# Mutating an antibody Fv against ribosomal protein bL28

The target is large ribosomal subunit protein bL28: MSRVCDITGQGKSFGNKVSHSNRKTKRTYLVNLHNVTLLSDILNRKFKFKVSSRTLRTIDYKGGFDLYLLNTSSRKLTDKAQKIKKLVKNAVAKGVKVSL

The starting Fv, numbered sequentially along each chain, is: VH: EVQLVESGGGLVQPGGSLRLSCAASGFTFSDYRMNWVRQAPGKGLEWVGEIRSKSFSYTTHYAESVKGRFTISRDDSKNSLYLQMNSLKTEDTAVYYCARGSRIEYDGGRKRVTEAPWGQGTTVTVSS VL: DIVMTQTPLSLSVTPGQPASISCKSSQSLDADDGFTFLNWVLQKPGQSPQRLIYEASKRDSGVPDRFSGSGSGTDFTLKISRVEAEDVGVYYCMQWAEETTFGQGTKLEIK

Predicted structure:
Amino acid sequence: MSRVCDITGQGKSFGNKVSHSNRKTKRTYLVNLHNVTLLSDILNRKFKFKVSSRTLRTIDYKGGFDLYLLNTSSRKLTDKAQKIKKLVKNAVAKGVKVSL
Amino acid sequence: EVQLVESGGGLVQPGGSLRLSCAASGFTFSDYRMNWVRQAPGKGLEWVGEIRSKSFSYTTHYAESVKGRFTISRDDSKNSLYLQMNSLKTEDTAVYYCARGSRIEYDGGRKRVTEAPWGQGTTVTVSS
Amino acid sequence: DIVMTQTPLSLSVTPGQPASISCKSSQSLDADDGFTFLNWVLQKPGQSPQRLIYEASKRDSGVPDRFSGSGSGTDFTLKISRVEAEDVGVYYCMQWAEETTFGQGTKLEIK
Repeated sequence: MSRVCDITGQGKSFGNKVSHSNRKTKRTYLVNLHNVTLLSDILNRKFKFKVSSRTLRTIDYKGGFDLYLLNTSSRKLTDKAQKIKKLVKNAVAKGVKVSL
Repeated sequence: EVQLVESGGGLVQPGGSLRLSCAASGFTFSDYRMNWVRQAPGKGLEWVGEIRSKSFSYTTHYAESVKGRFTISRDDSKNSLYLQMNSLKTEDTAVYYCARGSRIEYDGGRKRVTEAPWGQGTTVTVSS
Repeated sequence: DIVMTQTPLSLSVTPGQPASISCKSSQSLDADDGFTFLNWVLQKPGQSPQRLIYEASKRDSGVPDRFSGSGSGTDFTLKISRVEAEDVGVYYCMQWAEETTFGQGTKLEIK
């Protein structure tokens, strides 16, 4: 099971547990993931994702899921999110209006 | 002109309840994340919580100090934000502000970061 | 919660002199796409708070250019190049990368 953000891939870093004193210890950085339903107005679809707090706040700040995808470099997105970005881009190209 | 006006403050006993309202005008209320922030007398600002827009399923988040006691809601048809406060403590005595979250808007291909207005506040006093 | 630590908590400044306020966060405030979840807020005496600086370094509309914000990651600074009487009030840094938190505030007074 993936413990990473479904949209950006930001996630928990897995490391060794401490087994005895004086063995090396890696710190685990926990990312707060929220189960959310994101609406795409362009696609008229809802998507259920596990999303980091920072990504969710970035999406909100950038004007919603469609505009976030259109304005975010594909290399910063998961494969899941890139597929949706492609669908949104294709819908825009077919004349579905987006406030940009 | 963007306006946020809080109301519903007053004097209440510990263990009591109170409901605050914030009336919004001058913008498309349903597009914006909204916040409650409070300020105890002589103290700094403390975030109380937030509610996101319909596009984010009205998701709420709360400061640890108020979880389980306070509930944020909104009615987009009335351009109104609410704070239901239950099990009030003397530590909840403060001026309560509503504040609009900021976002990027696109107008003619230009990006603009919107204002982050605050209301004038409403005073809640929790005292025996 | 991300802890925001401001220094100093109080400043007394002669008019025309510079002022500098430090804000440190317990975690990075950078977004994945390059902007920073750090705002500066001013509360003038008897008034509601108002945003001065967003994205760590960008001035809000109407904010004089003697105000400048800088920093990234966990270390941020607000500078006022020449303090004026109208600048009195309490300055807060705030983060909204996660559940919003404020610094303790820095009270600016005129000598």

All structures and changes in binding described here are computed predictions, not laboratory measurements.

## Round 1: VH F56L, VH S102P and VL E99L

VH F56 lies against target L38, L56, I59 and D60, while VH S102 grazes target Y61 and VL E99 grazes target R57. With all three mutated, predicted binding is reduced, and the starting design remains the reference.

The Fv docks differently: VH L56 meets target D41 and I42, VH P102 makes a backbone hydrogen bond to target N44, and VL L99 has no lasting contact. Leucine may fill the original hydrophobic patch less well, but its effect is not isolated.

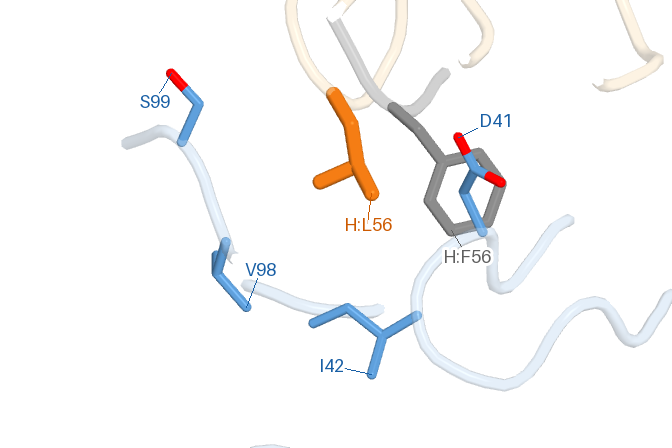
VH F56L near target D41, I42, V98 and S99, with the old binder overlaid on the new pose (old side chain gray, new orange, target blue). In every panel, a dashed line is a polar contact in that particular model; a bond that most other predictions lack is treated as absent in the text.

## Round 2: VH R33K, VH V113M and VL D33E

VH R33 forms a salt bridge with target D60 but sits near the like charge of target R57. VH V113 touches target Y61, and VL D33 pairs with target K62. Predicted binding is improved, making this variant the reference.

Both salt bridges disappear. VH K33 stays near target R57, VH M113 rests on target Y61, and VL E33 meets target T58. VH R103 gains a hydrogen bond to the target D60 backbone, and VL F35 reaches target K62. Better packing may outweigh the lost charge pairs.

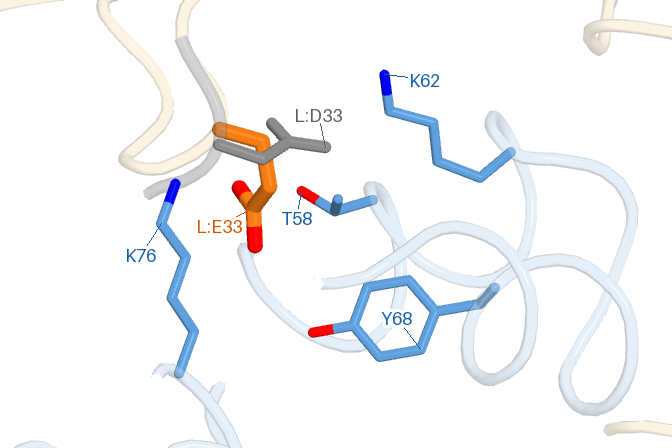
VL D33E with target T58, K62, Y68 and K76.

## Round 3: VH M113V

VH M113, which rests on target Y61, returns to valine. Predicted binding is sharply reduced, so methionine stays.

No reliable pose emerges. The long, flexible methionine probably fits against the tyrosine ring better than short, branched valine. The starting design does dock with valine, so this dependence may arise alongside VH K33 and VL E33.

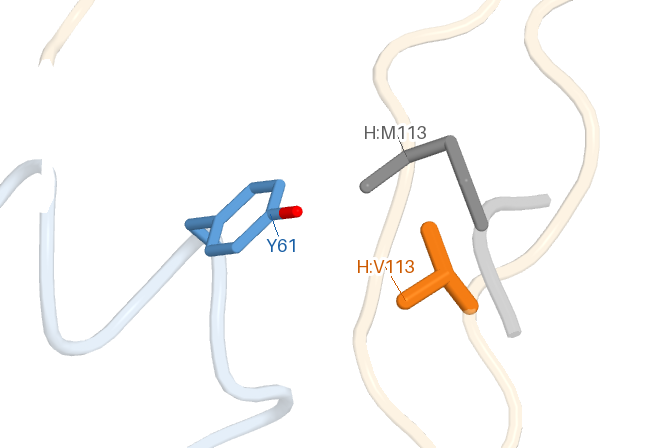
VH M113V beside target Y61.

## Round 4: VH D31K

VH D31 only brushes target D60. Reversing its charge improves predicted binding, and the mutation joins the reference.

VH K31 hydrogen-bonds to the backbone of target S99 and lies against the C-terminal L100, while VH R103 loses its bond to target D60. The gain could come from the new contacts or from removing a negative charge near an acidic target residue.

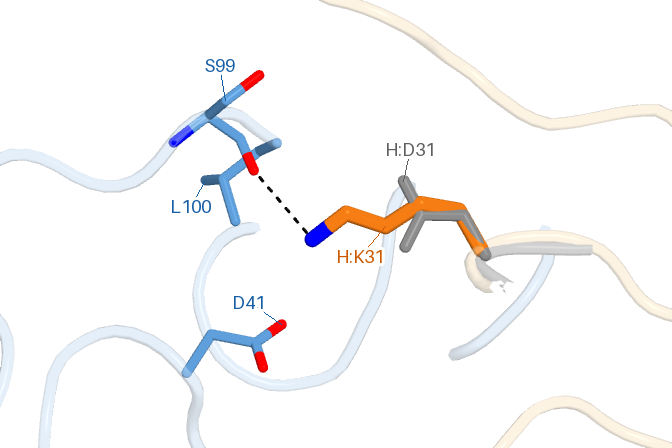
VH D31K with target D41, S99 and L100.

## Round 5: VH S55G, VH R103T and VL E55V

VH S55 bonds backbone to backbone with target L39. VH R103 lies against target Y61 and G63, bonding to the latter's backbone, and VL E55 hydrogen-bonds to target Y61. Together the mutations greatly reduce predicted binding and are dropped.

The Fv cannot be placed with confidence. Shortening two side chains around target Y61 may remove important support, and glycine may loosen CDR-H2, but these effects cannot be separated.

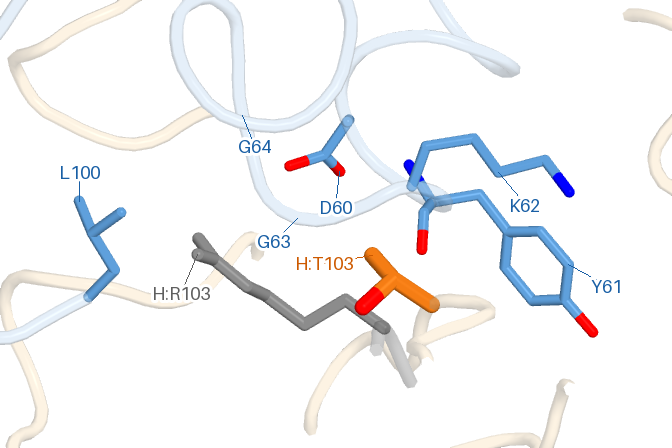
VH R103T, overlaid on the reference pose, with target D60, Y61, K62, G63, G64 and L100.

## Round 6: VH E105D

VH E105 has no persistent contact with the target. With aspartate here, predicted binding is reduced, and the reference keeps glutamate.

VH D105 makes no lasting contact either, but packing on target Y61 passes from VH R103 to VH S102 and I104. This suggests an indirect effect on the shape of CDR-H3.

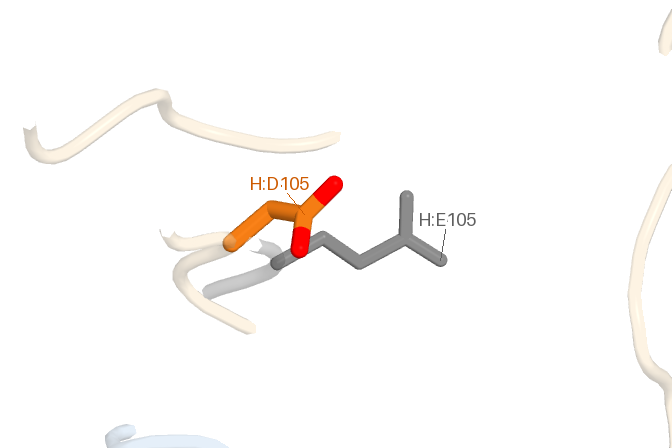
VH E105D, with no target residue close enough to draw.

## Round 7: VL Q27W, VL S28Q and VL D32S

VL Q27 grazes target R54, VL S28 bonds to that arginine through its backbone, and VL D32 hydrogen-bonds to target Q10. Predicted binding is essentially unchanged, and the reference stands.

VL W27 spreads over target S13, F14, G15 and Y29. VL Q28 keeps the backbone bond and also meets target F14 and G15, while VL D75 gains a salt bridge with target K24. VL S32 loses the bond to target Q10. Gains and losses may cancel, or the added surface may contribute little.

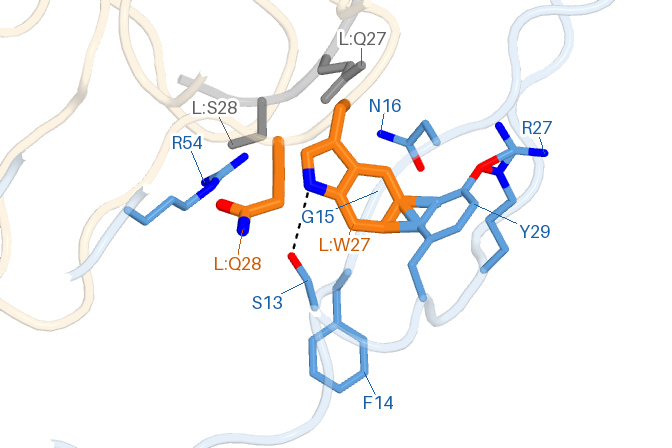
VL Q27W and S28Q with target S13, F14, G15, Y29 and R54.

## Round 8: VL A97Q

The small VL A97 sits against target R54. Glutamine strongly reduces predicted binding and is not kept.

VL Q97 still touches target R54, but CDR-L1 suffers: VL S28 loses its bond to that arginine, VL D32 its packing on target Q10, and VL E33 a bond to target Y68. The larger side chain probably crowds this corner of the interface.

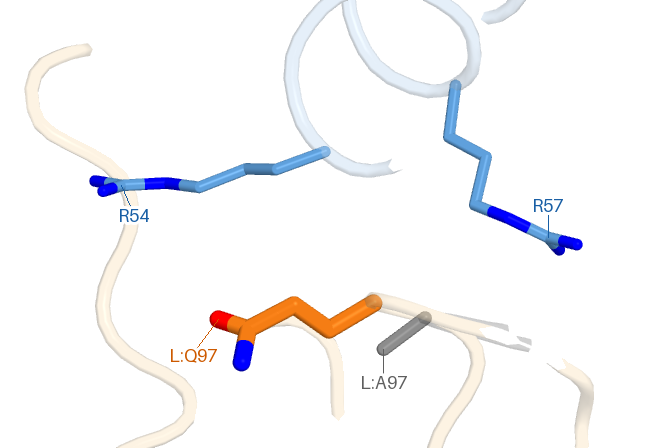
VL A97Q with target R54 and R57.

## Round 9: VH R52Y

VH R52 touches target L56 and lies near the positive charge of target R57. With tyrosine, predicted binding is improved, and the variant becomes the reference.

VH Y52 contacts target L56 and D60, and VH F56 extends to target G64, although VL E33 loses its bond to target Y68. A neutral ring likely relieves repulsion while offering a broad face to the target helix.

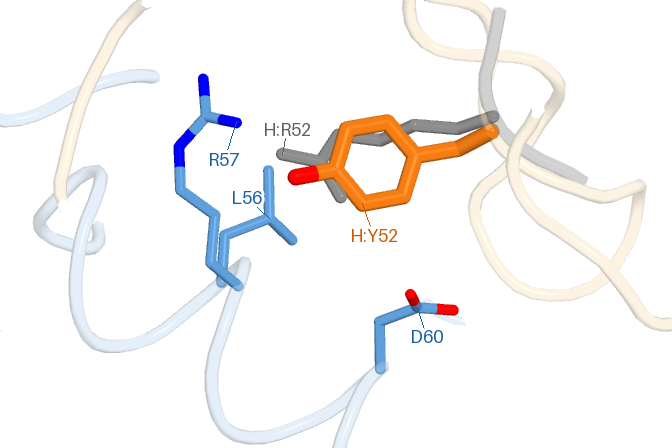
VH R52Y with target L56, R57 and D60.

## Round 10: VH K31N

VH K31 hydrogen-bonds to target S99 and the backbone of L100. Asparagine leaves predicted binding about the same, so the reference retains lysine.

VH N31 has no stable target contact. Since losing the lysine's contacts costs so little, the gain in round 4 probably owes more to removing aspartate.

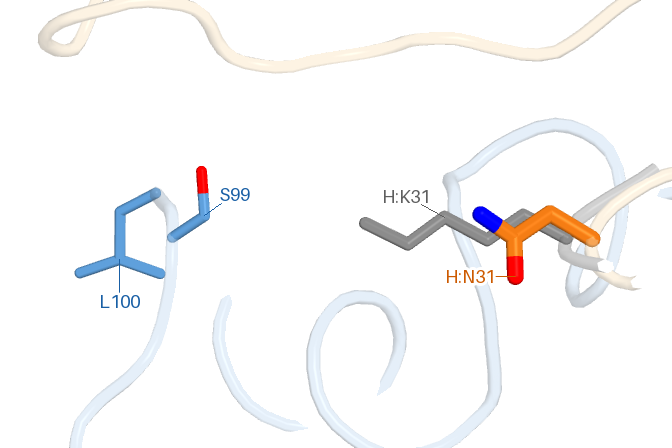
VH K31N with target S99 and L100.

## Round 11: VH K33I, VH S55V and VL F37Y

VH K33 is near target R57, VH S55 bonds to the target L39 backbone, and VL F37 leans on target R54. Predicted binding is much reduced, and none of the mutations carries forward.

VH I33 touches target D60, VH V55 keeps the backbone bond, and VL Y37 hydrogen-bonds to target T58. Meanwhile VH K31 loses its bond to target S99, and VH Y52 and F56 lose packing on target D60 and G64, respectively. Disturbed CDR-H2 packing is a plausible cause, though no single mutation can be blamed.

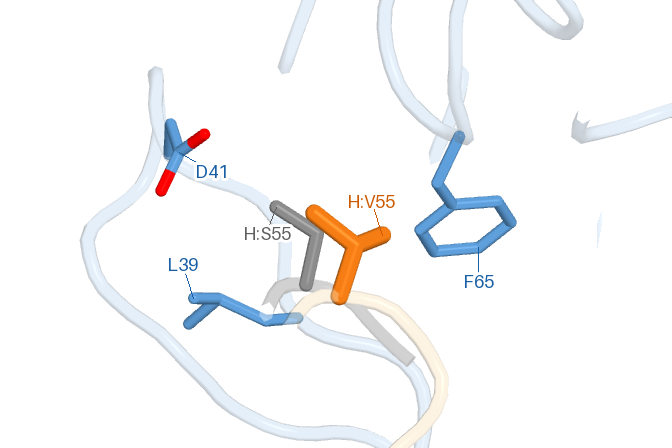
VH S55V with target L39, D41 and F65.

## Round 12: VH K31D, VH F56D and VH R103E

VH K31 holds the target's C-terminus, VH F56 covers the patch around target L38 and I59, and VH R103 contacts target Y61 and G63. Making all three acidic reduces predicted binding by a wide margin, leaving the reference in place.

There is no dependable pose to inspect. The new carboxylates may be repelled by target D60, and aspartate is a poor chemical match for a hydrophobic patch.

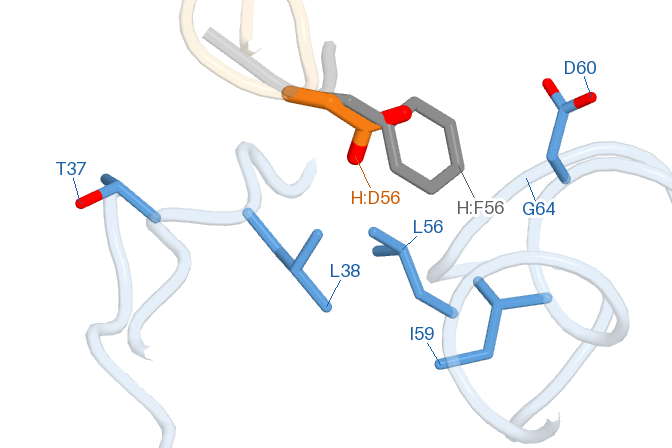
VH F56D, overlaid on the reference pose, with target T37, L38, L56, I59, D60 and G64.

## Round 13: VH Y52W, VH R103H and VL E33D

VH Y52 rests on target L56 and D60, VH R103 on target Y61 and G63, and VL E33 on target T58. Predicted binding is reduced, and the set is discarded.

VH W52 adds contact with target R57, while VH H103 keeps target Y61 but loses G63. Salt bridges form from VL D33 to target K62 and from VH K33 to target D60, yet VH M113 comes away from target Y61. As in round 2, packing may matter more than these charge pairs.

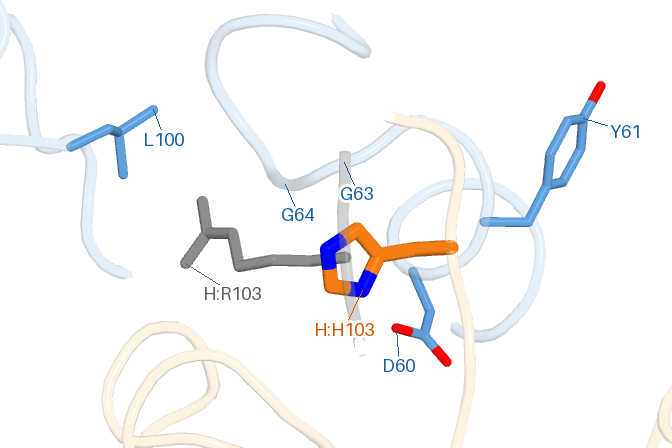
VH R103H with target D60, Y61, G63, G64 and L100.

## Round 14: VH Y52F, VH S102P and VL T100I

VH Y52 contacts target L56 and D60, VH S102 skims target D60 and Y61, and VL T100 has no regular target partner. The combination leaves predicted binding roughly unchanged, and the reference holds.

VH F52 keeps the tyrosine's contacts and adds target R57. VH P102 takes over from VH R103 against target Y61, and VL I100 remains unengaged. The hydroxyl of VH Y52 appears dispensable, unless the other mutations compensate.

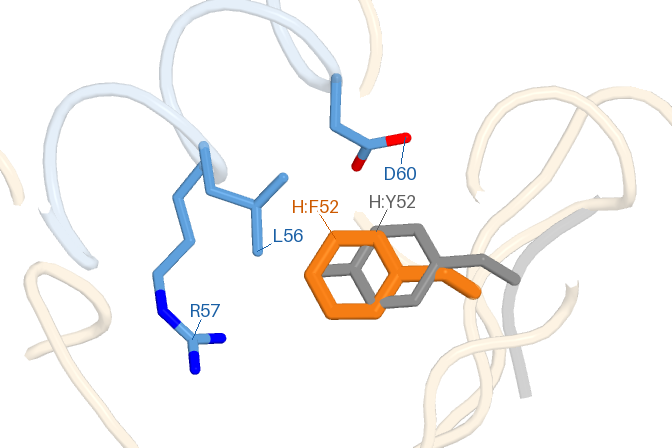
VH Y52F with target L56, R57 and D60.

## Round 15: VH S55N

VH S55 pairs its backbone with that of target L39. Predicted binding is about level with the reference, which keeps serine.

VH N55 preserves the pairing, lies against target L39 and adds a hydrogen bond to target D41. That bond may do little more than replace bonds to water.

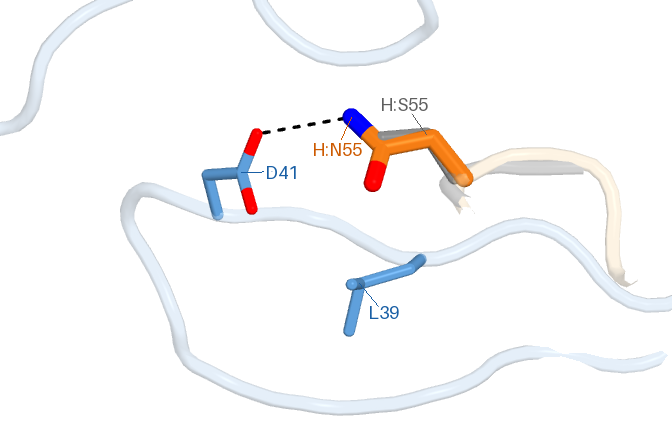
VH S55N with target L39 and D41.

## Round 16: VL F35W

VL F35 lies across target T58, Y61 and K62. With tryptophan, predicted binding is practically unchanged, and phenylalanine stays.

VL W35 keeps target T58 and Y61 but loses K62. VL A97 gains a backbone hydrogen bond to target S53, while VL E33 leaves target T58. The larger ring seems to trade contacts without net benefit.

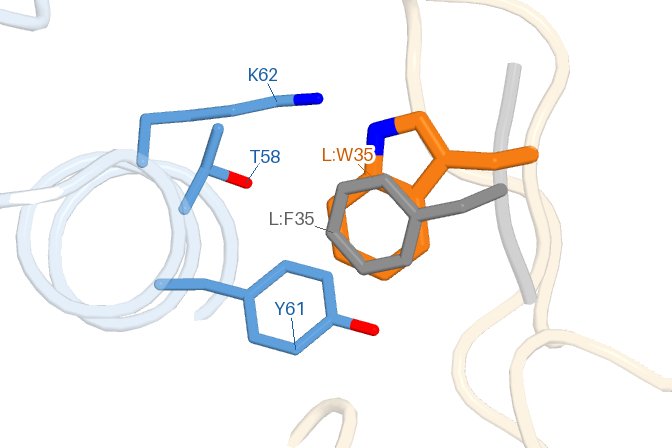
VL F35W with target T58, Y61 and K62.

## The final design

The best design is the reference from round 9, carrying VH D31K, R33K, R52Y and V113M with VL D33E. Its predicted binding is greatly improved over the start, and its interface is modelled with confidence.

Its sequence is: VH: EVQLVESGGGLVQPGGSLRLSCAASGFTFSKYKMNWVRQAPGKGLEWVGEIYSKSFSYTTHYAESVKGRFTISRDDSKNSLYLQMNSLKTEDTAVYYCARGSRIEYDGGRKRMTEAPWGQGTTVTVSS VL: DIVMTQTPLSLSVTPGQPASISCKSSQSLDADEGFTFLNWVLQKPGQSPQRLIYEASKRDSGVPDRFSGSGSGTDFTLKISRVEAEDVGVYYCMQWAEETTFGQGTKLEIK

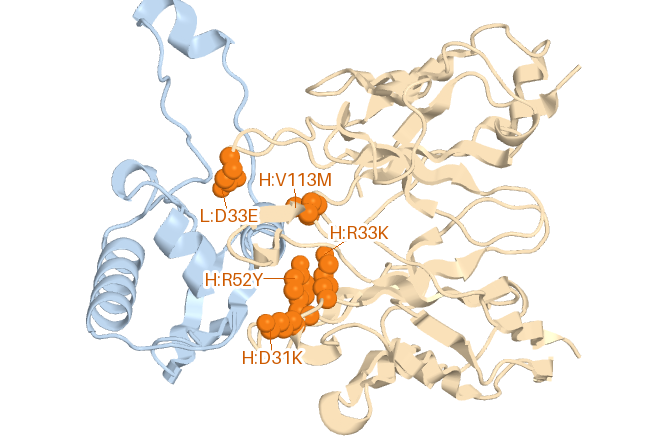
The final complex, with the target pale blue, the binder pale orange and side chains that differ from the start as orange spheres.

## What bL28 wants from a binder

The predictions favor close packing along the target helix from R54 to K62, especially around Y61. That tyrosine is surrounded by VH R103 and M113 and by VL F35, E55 and W96, while VH I104 bonds to its backbone. Methionine at VH 113 has the clearest support, faring far better than valine.

In CDR-H2, they favor a neutral aromatic at VH 52 and, on evidence from combined mutations only, phenylalanine at VH 56 over target L38, L56 and I59. Serine or asparagine at VH 55 serves for the backbone bond to target L39. VH 31 suits lysine or asparagine, VH E50 supplies a countercharge to target R57, VL 35 accepts phenylalanine or tryptophan, and VL 97 appears best kept small beside target R54.

The predictions argue against aspartate at VH 31 or 105, arginine at VH 52, glutamine at VL 97, and clustered acidic residues near target D60. Extra salt bridges, hydrogen bonds or peripheral contacts do not reliably improve predicted binding, particularly when packing on the helix is lost in exchange.